The target is a metallopeptidase family protein from a Christensenellaceae bacterium.

Target sequence: MNIDCFVSTVENLCQKLPDKIFEGLNLGIGISEEIKLHPKTKKHKAPLYIFGEYRYGIHTGCGILLYYGSFINAYPGISEELLKKKIEETLKHELMHHLETQAGERKLAIADAMRLKGYCDT

Starting binder: NKLAYFYLLLYASGMEKLMRKARELLKEIDDEDGEDVERLRRELDRIIDEIRKVSKDLATAAADAYYNRAGGADARPKRSKASSKSQ

All structures and binding effects described here are computed, and none is measured.

What does Met19→Arg/Lys27→Arg/Arg52→Ile/Tyr66→Trp do to the starting binder? Predicted affinity falls sharply, and no reliable binding position emerges. Binder Met19 originally rests against target Leu99 and Glu100, while binder Arg52 forms a salt bridge with target Glu23. Adding charge beside a leucine or removing that bridge could hurt, but the changes cannot be separated.

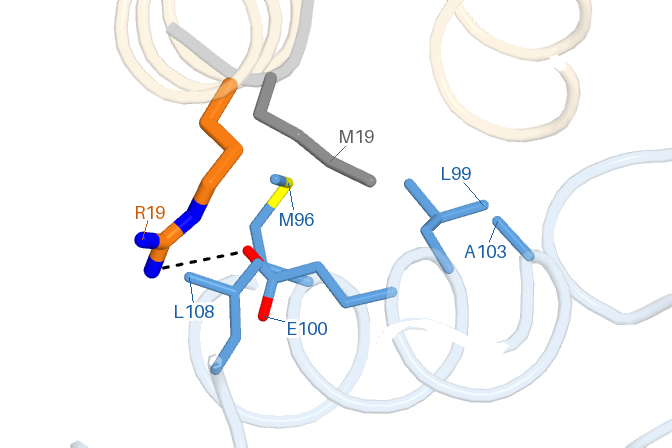
Binder Met19→Arg near target Met96, Leu99 and Glu100, with the old side chain gray, the new one orange and target residues blue. Here and below, any dashes link polar atoms that lie close in one sampled model; the text counts only contacts that most of the models share.

How does Arg23→Trp/Ile29→Phe/Asp31→Met/Arg41→His fare? The predicted effect is negative. Binder Trp23 reaches target Lys92 and His93 but gives up the salt bridge to Glu100. Binder positions 29 and 31 lose backbone hydrogen bonds, and the binder shifts. The new contacts may not repay these polar losses.

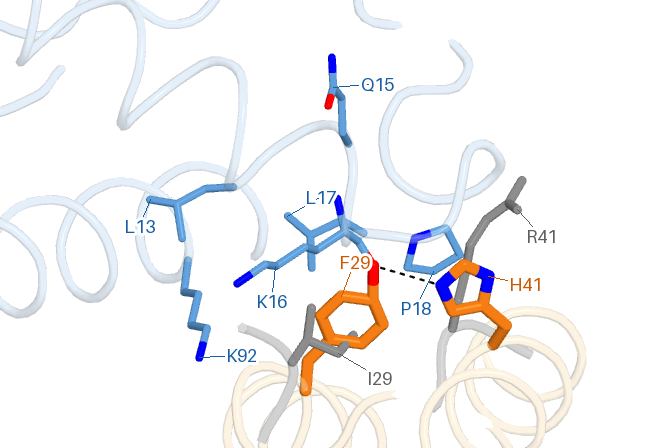
Binder Ile29→Phe/Arg41→His beside target Lys16, Leu17, Pro18 and Lys92.

What about Met19→Phe/Ile48→Pro/Ser55→Met/Ala62→Leu? Predicted affinity falls. Binder Phe19 and Leu62 add contacts with target Ala103 and Met114, respectively, but replacing binder Ser55 removes a hydrogen bond to target Arg106. Proline, which lacks a backbone amide hydrogen, may also distort the binder's second helix.

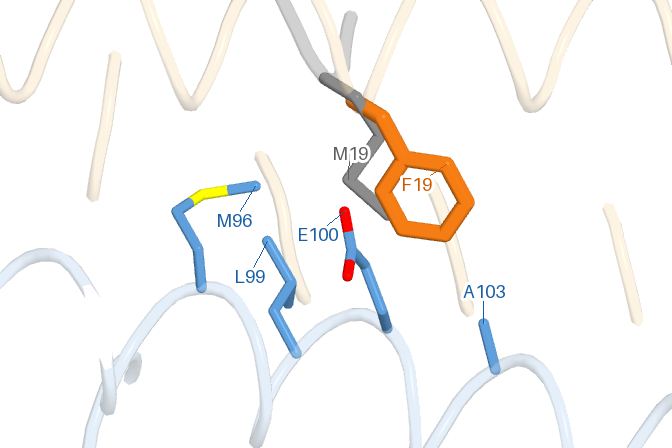
Binder Met19→Phe among target Met96, Leu99, Glu100 and Ala103.

Does Asp36→Phe alone make a difference? Its predicted effect is strongly negative, leaving the binder's placement uncertain. Asp36, in the binder's second helix, has no consistent target contact, so the contacts do not explain this result.

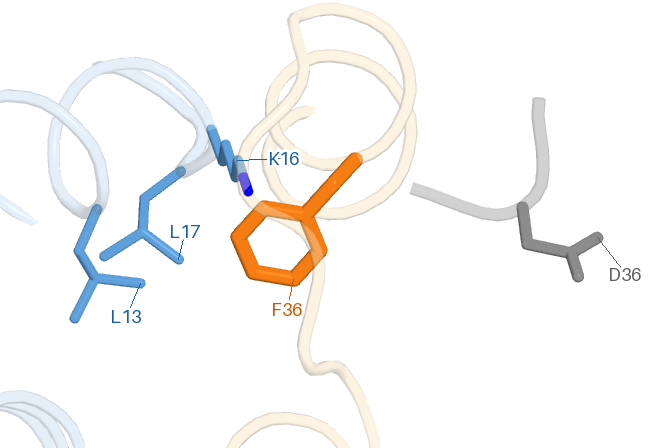
Binder Asp36→Phe, overlaid on the earlier pose, near target Leu13, Lys16 and Leu17.

What follows from Leu26→Ala/Glu32→Pro/Ile48→Pro? Predicted affinity falls steeply, with no dependable model of the complex. Leu26, on the binder's first helix, normally nestles among target Leu17, Ile21, Lys92 and Met96. Alanine probably underfills this largely hydrophobic patch, though either proline could also disturb the backbone.

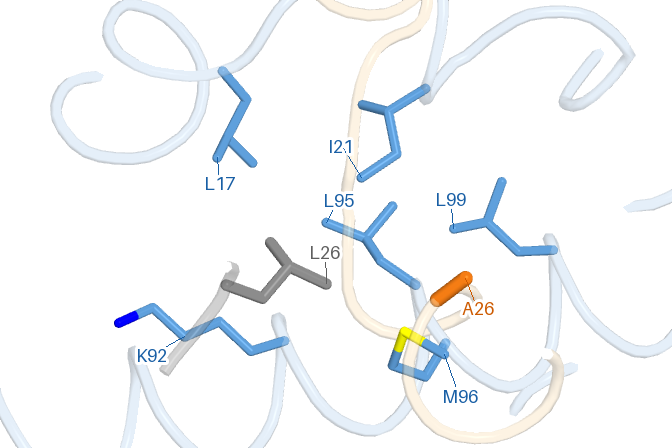
Binder Leu26→Ala, overlaid on the earlier pose, with target Leu17, Ile21, Lys92 and Met96.

How does Met19→Tyr do by itself? The predicted effect is negative. Binder residue 19 stays against target Glu100 but trades Leu99 for Met96, while binder Met15 and Leu26 lose touch with target Ala103 and Ile21, respectively. Flexible methionine may fit here better than a rigid ring.

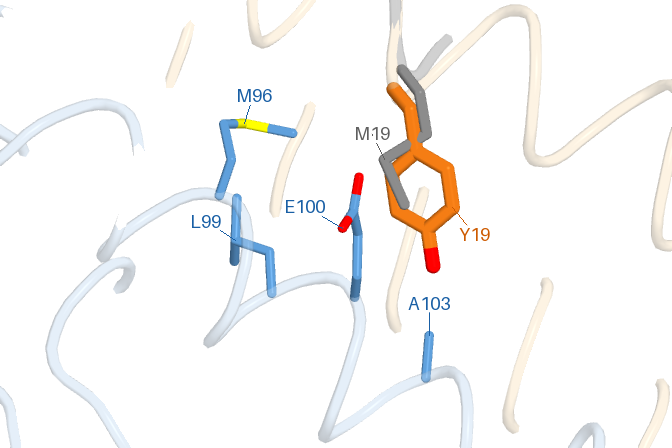
Binder Met19→Tyr beside target Met96, Leu99 and Glu100.

And Tyr66→Glu, far along the second helix? Predicted affinity rises, making this variant the running best. Binder residue 66 leaves target Lys117 and sits near Asp112, a like charge that hardly explains the gain. However, the binder shifts, bringing its Tyr5 against target Ala113 and Lys117, and its Leu8 against Ala113. The benefit may come from that repositioning.

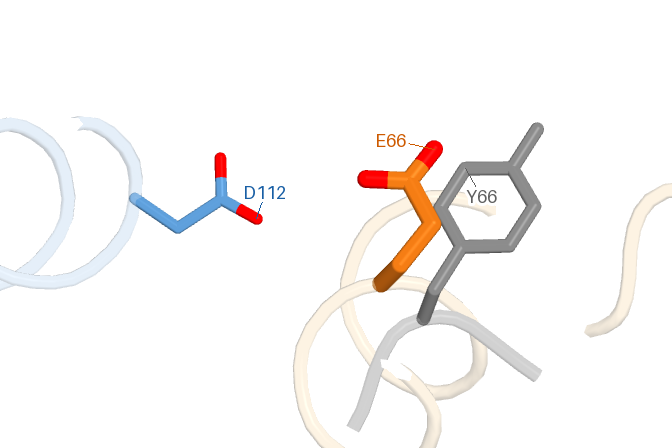
Binder Tyr66→Glu near target Asp112, with the old binder overlaid on the new pose.

With Glu66 in place, what does Leu26→Lys/Leu44→Phe/Leu58→Ile do? The predicted effect is strongly negative, and the binder cannot be placed with confidence. All three leucines touch the target in the running best, with binder Leu44 at target Pro18 and binder Leu58 at target Arg106. Burying lysine's charge in the greasy patch around binder position 26 is a plausible cost.

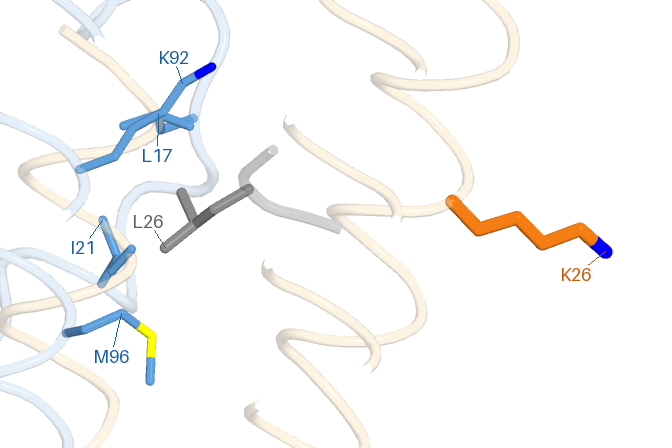
Binder Leu26→Lys, overlaid on the earlier pose, among target Leu17, Ile21, Lys92 and Met96.

Where does Arg23→Ser/Asp30→Ala/Arg52→Tyr lead? Predicted affinity rises, and all three changes join the running best. Binder Tyr52 leaves target Lys20 and Glu23 to lie against Leu99 and Gln102. Binder Ser23 exchanges a salt bridge with target Glu100 for a hydrogen bond to Lys92, and binder Ala30 meets target Glu88. A ring covering leucine and the removal of an acid near glutamate both make chemical sense, though neither is tested alone.

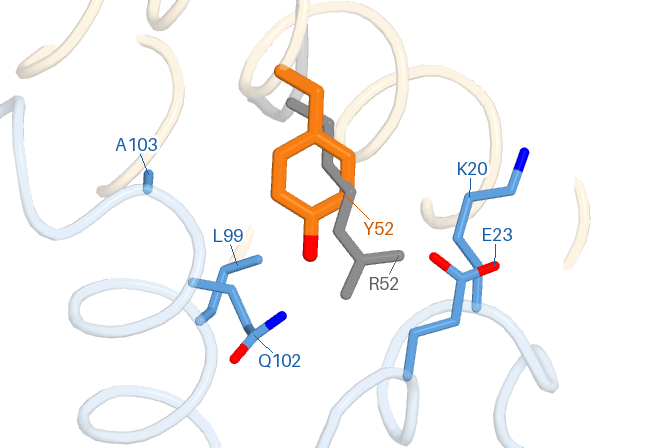
Binder Arg52→Tyr with target Lys20, Glu23, Leu99 and Gln102.

What happens with Leu8→Glu/Leu26→Ser/Ala30→Pro? Predicted affinity falls a long way, and the bound arrangement is unresolved. Small, polar serine probably cannot replace binder Leu26 against target Leu17, Ile21 and Met96. The binder's first helix also acquires a charge and a proline, which may contribute.

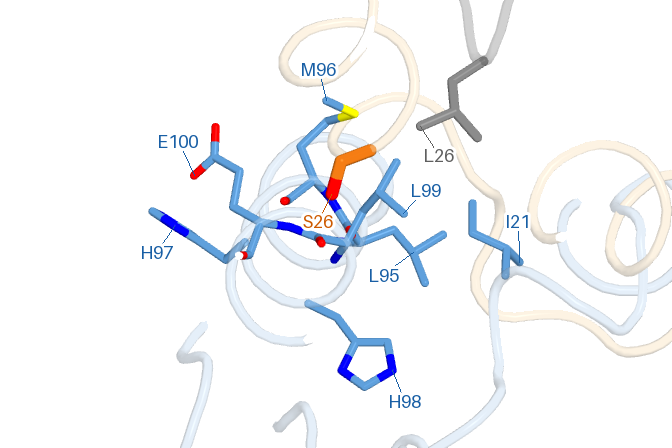
Binder Leu26→Ser, overlaid on the earlier pose, near target Ile21, Leu95, Met96 and Leu99.

How does Val37→Asp/Asp45→Glu/Arg69→Ala compare? The predicted effect is negative. Binder Asp37 only grazes target Lys16, where valine rested, and binder Glu45 lacks aspartate's salt bridge to target Lys20. Binder position 69 has no lasting contact either way. As the binder shifts, its Ile29 and Ala30 lose backbone hydrogen bonds to target Lys16, suggesting a looser hold there.

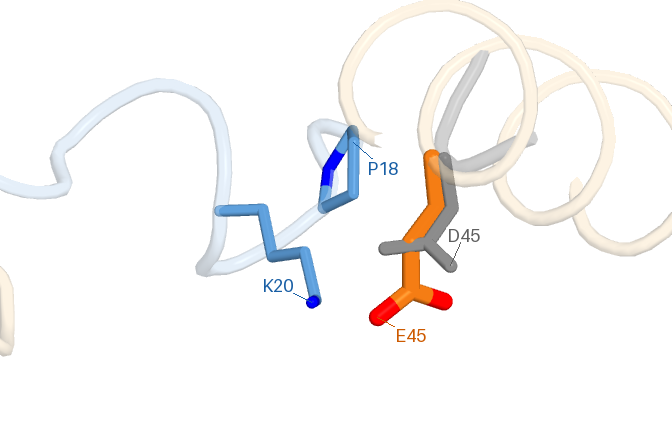
Binder Asp45→Glu beside target Pro18 and Lys20.

What of Glu35→Pro/Asp45→Glu/Thr60→Arg/Ala63→Val? The predicted effect is positive, and this variant becomes the running best. Binder positions 60 and 63 now engage the target: arginine meets target Met114, and valine meets Ala111, Met114 and Arg115. Binder Glu66 gains a salt bridge to target Arg115. This extended interface is the likeliest explanation, since binder Pro35 makes no stable contact and binder Glu45 again lacks the bridge to target Lys20.

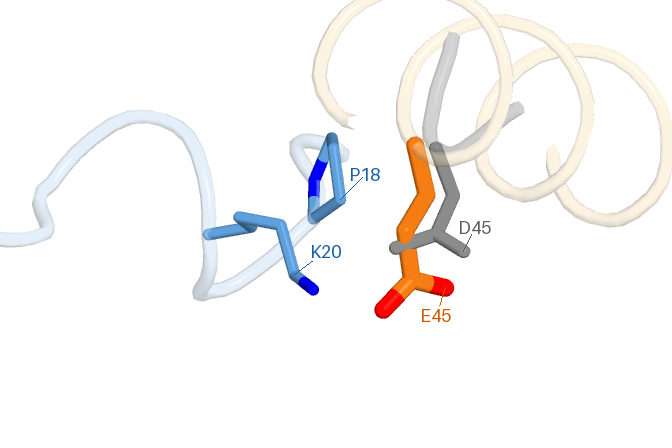
Binder Asp45→Glu near target Pro18 and Lys20, with the old binder overlaid on the new pose.

From there, what does Ser23→Gln/Asp49→Thr/Ala59→Leu/Arg76→Tyr bring? Predicted affinity falls sharply. Binder Thr49 cannot keep the salt bridge to target Lys20. Binder Ala59 fits against target Lys107, Ile110 and Ala111, whereas leucine meets Arg106 instead. The larger side chain may push the binder out of position, consistent with contacts also being lost along its first helix.

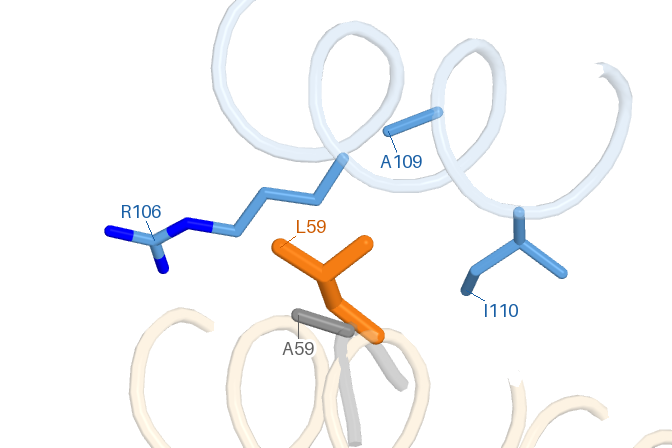
Binder Ala59→Leu near target Arg106, Ala109 and Ile110, with the old binder overlaid on the new pose.

How does Asp36→Phe behave in this running best? The predicted effect is again strongly negative, with no trustworthy placement. Binder Asp36 still has no regular target partner. It might stabilize the start of the second helix, as aspartates often do, but that is conjecture.

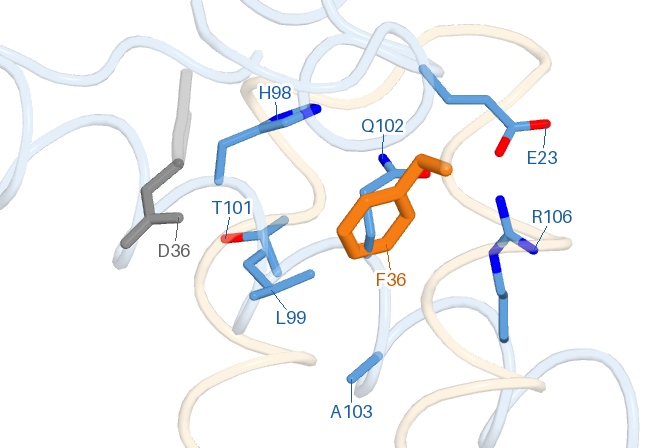
Binder Asp36→Phe, overlaid on the earlier pose, with target Glu23, Leu99, Gln102 and Arg106.

What comes of Leu26→Gln/Ala59→Leu/Arg60→Ala/Arg76→Tyr? Predicted affinity falls heavily, and no convincing complex appears. Glutamine puts a polar amide where binder Leu26 meets hydrophobic target residues, now including Leu95. Crowding at binder position 59, or shortening binder Arg60 beside target Met114, could add to the loss.

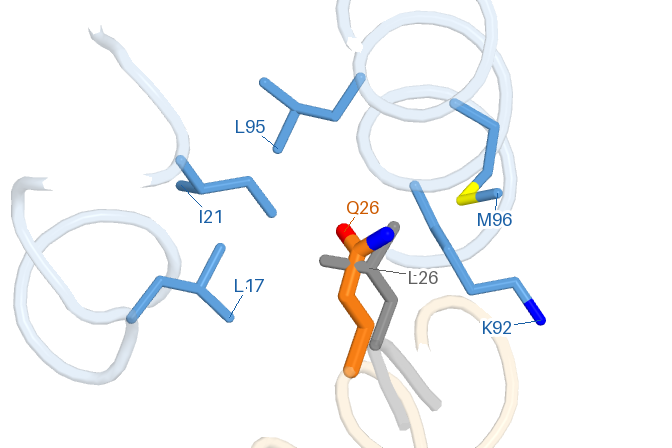
Binder Leu26→Gln among target Leu17, Ile21, Lys92, Leu95 and Met96.

And what does Lys27→Phe/Asp33→Asn/Asp49→Pro/Glu66→Asp do? The predicted effect is strongly negative. Binder positions 33, 49 and 66 lose their salt bridges to target Lys16, Lys20 and Arg115, respectively, while binder Phe27, like the lysine before it, only brushes target Lys92. Binder Asp66 keeps its charge but seems too short to reach, and proline may strain the second helix.

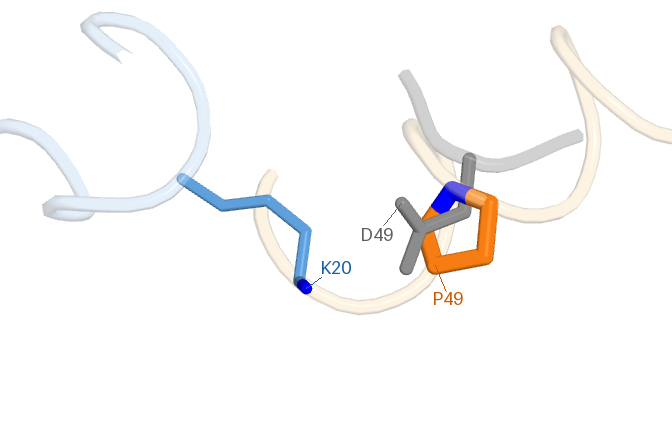
Binder Asp49→Pro beside target Lys20, with the old binder overlaid on the new pose.

The best design overall carries Arg23→Ser/Asp30→Ala/Glu35→Pro/Asp45→Glu/Arg52→Tyr/Thr60→Arg/Ala63→Val/Tyr66→Glu. Its predicted affinity is far above the starting binder's, and its interface is modelled with confidence.

Final binder: NKLAYFYLLLYASGMEKLMRKASELLKEIADEDGPDVERLRRELERIIDEIYKVSKDLARAAVDAEYNRAGGADARPKRSKASSKSQ

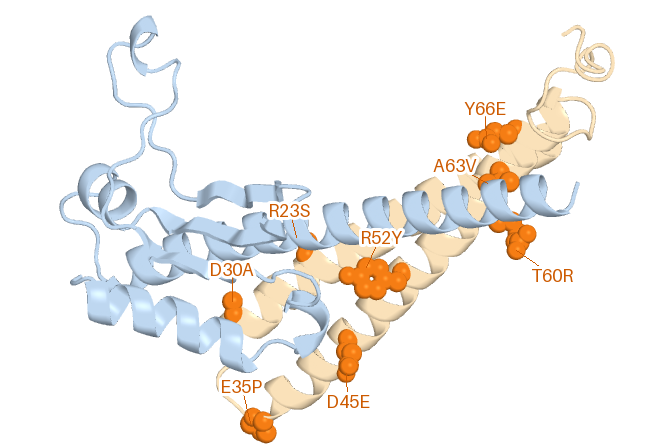
The whole final complex, with the target pale blue, the binder pale orange and side chains that differ from the start as orange spheres.

Against this target, the predictions favor a hydrophobic center on the binder's first helix: Leu26 against target Leu17, Ile21, Leu95 and Met96, and a flexible Met19 against target Met96 and Leu99. On the second helix, they favor an aromatic Tyr52 by target Leu99, a small Ala59 by target Ile110 and Ala111, and Arg60 and Val63 reaching target Met114. Around these, binder acids Asp33, Asp49 and Glu66 pair with target Lys16, Lys20 and Arg115.

In the binder, the predictions disfavor small or polar replacements for Leu26, rings or arginine at 19, leucine at 59, phenylalanine at 36, and proline at 48 or 49. Only Met19→Tyr, Asp36→Phe and Tyr66→Glu are tested alone, so the other preferences are inferences from changes made together.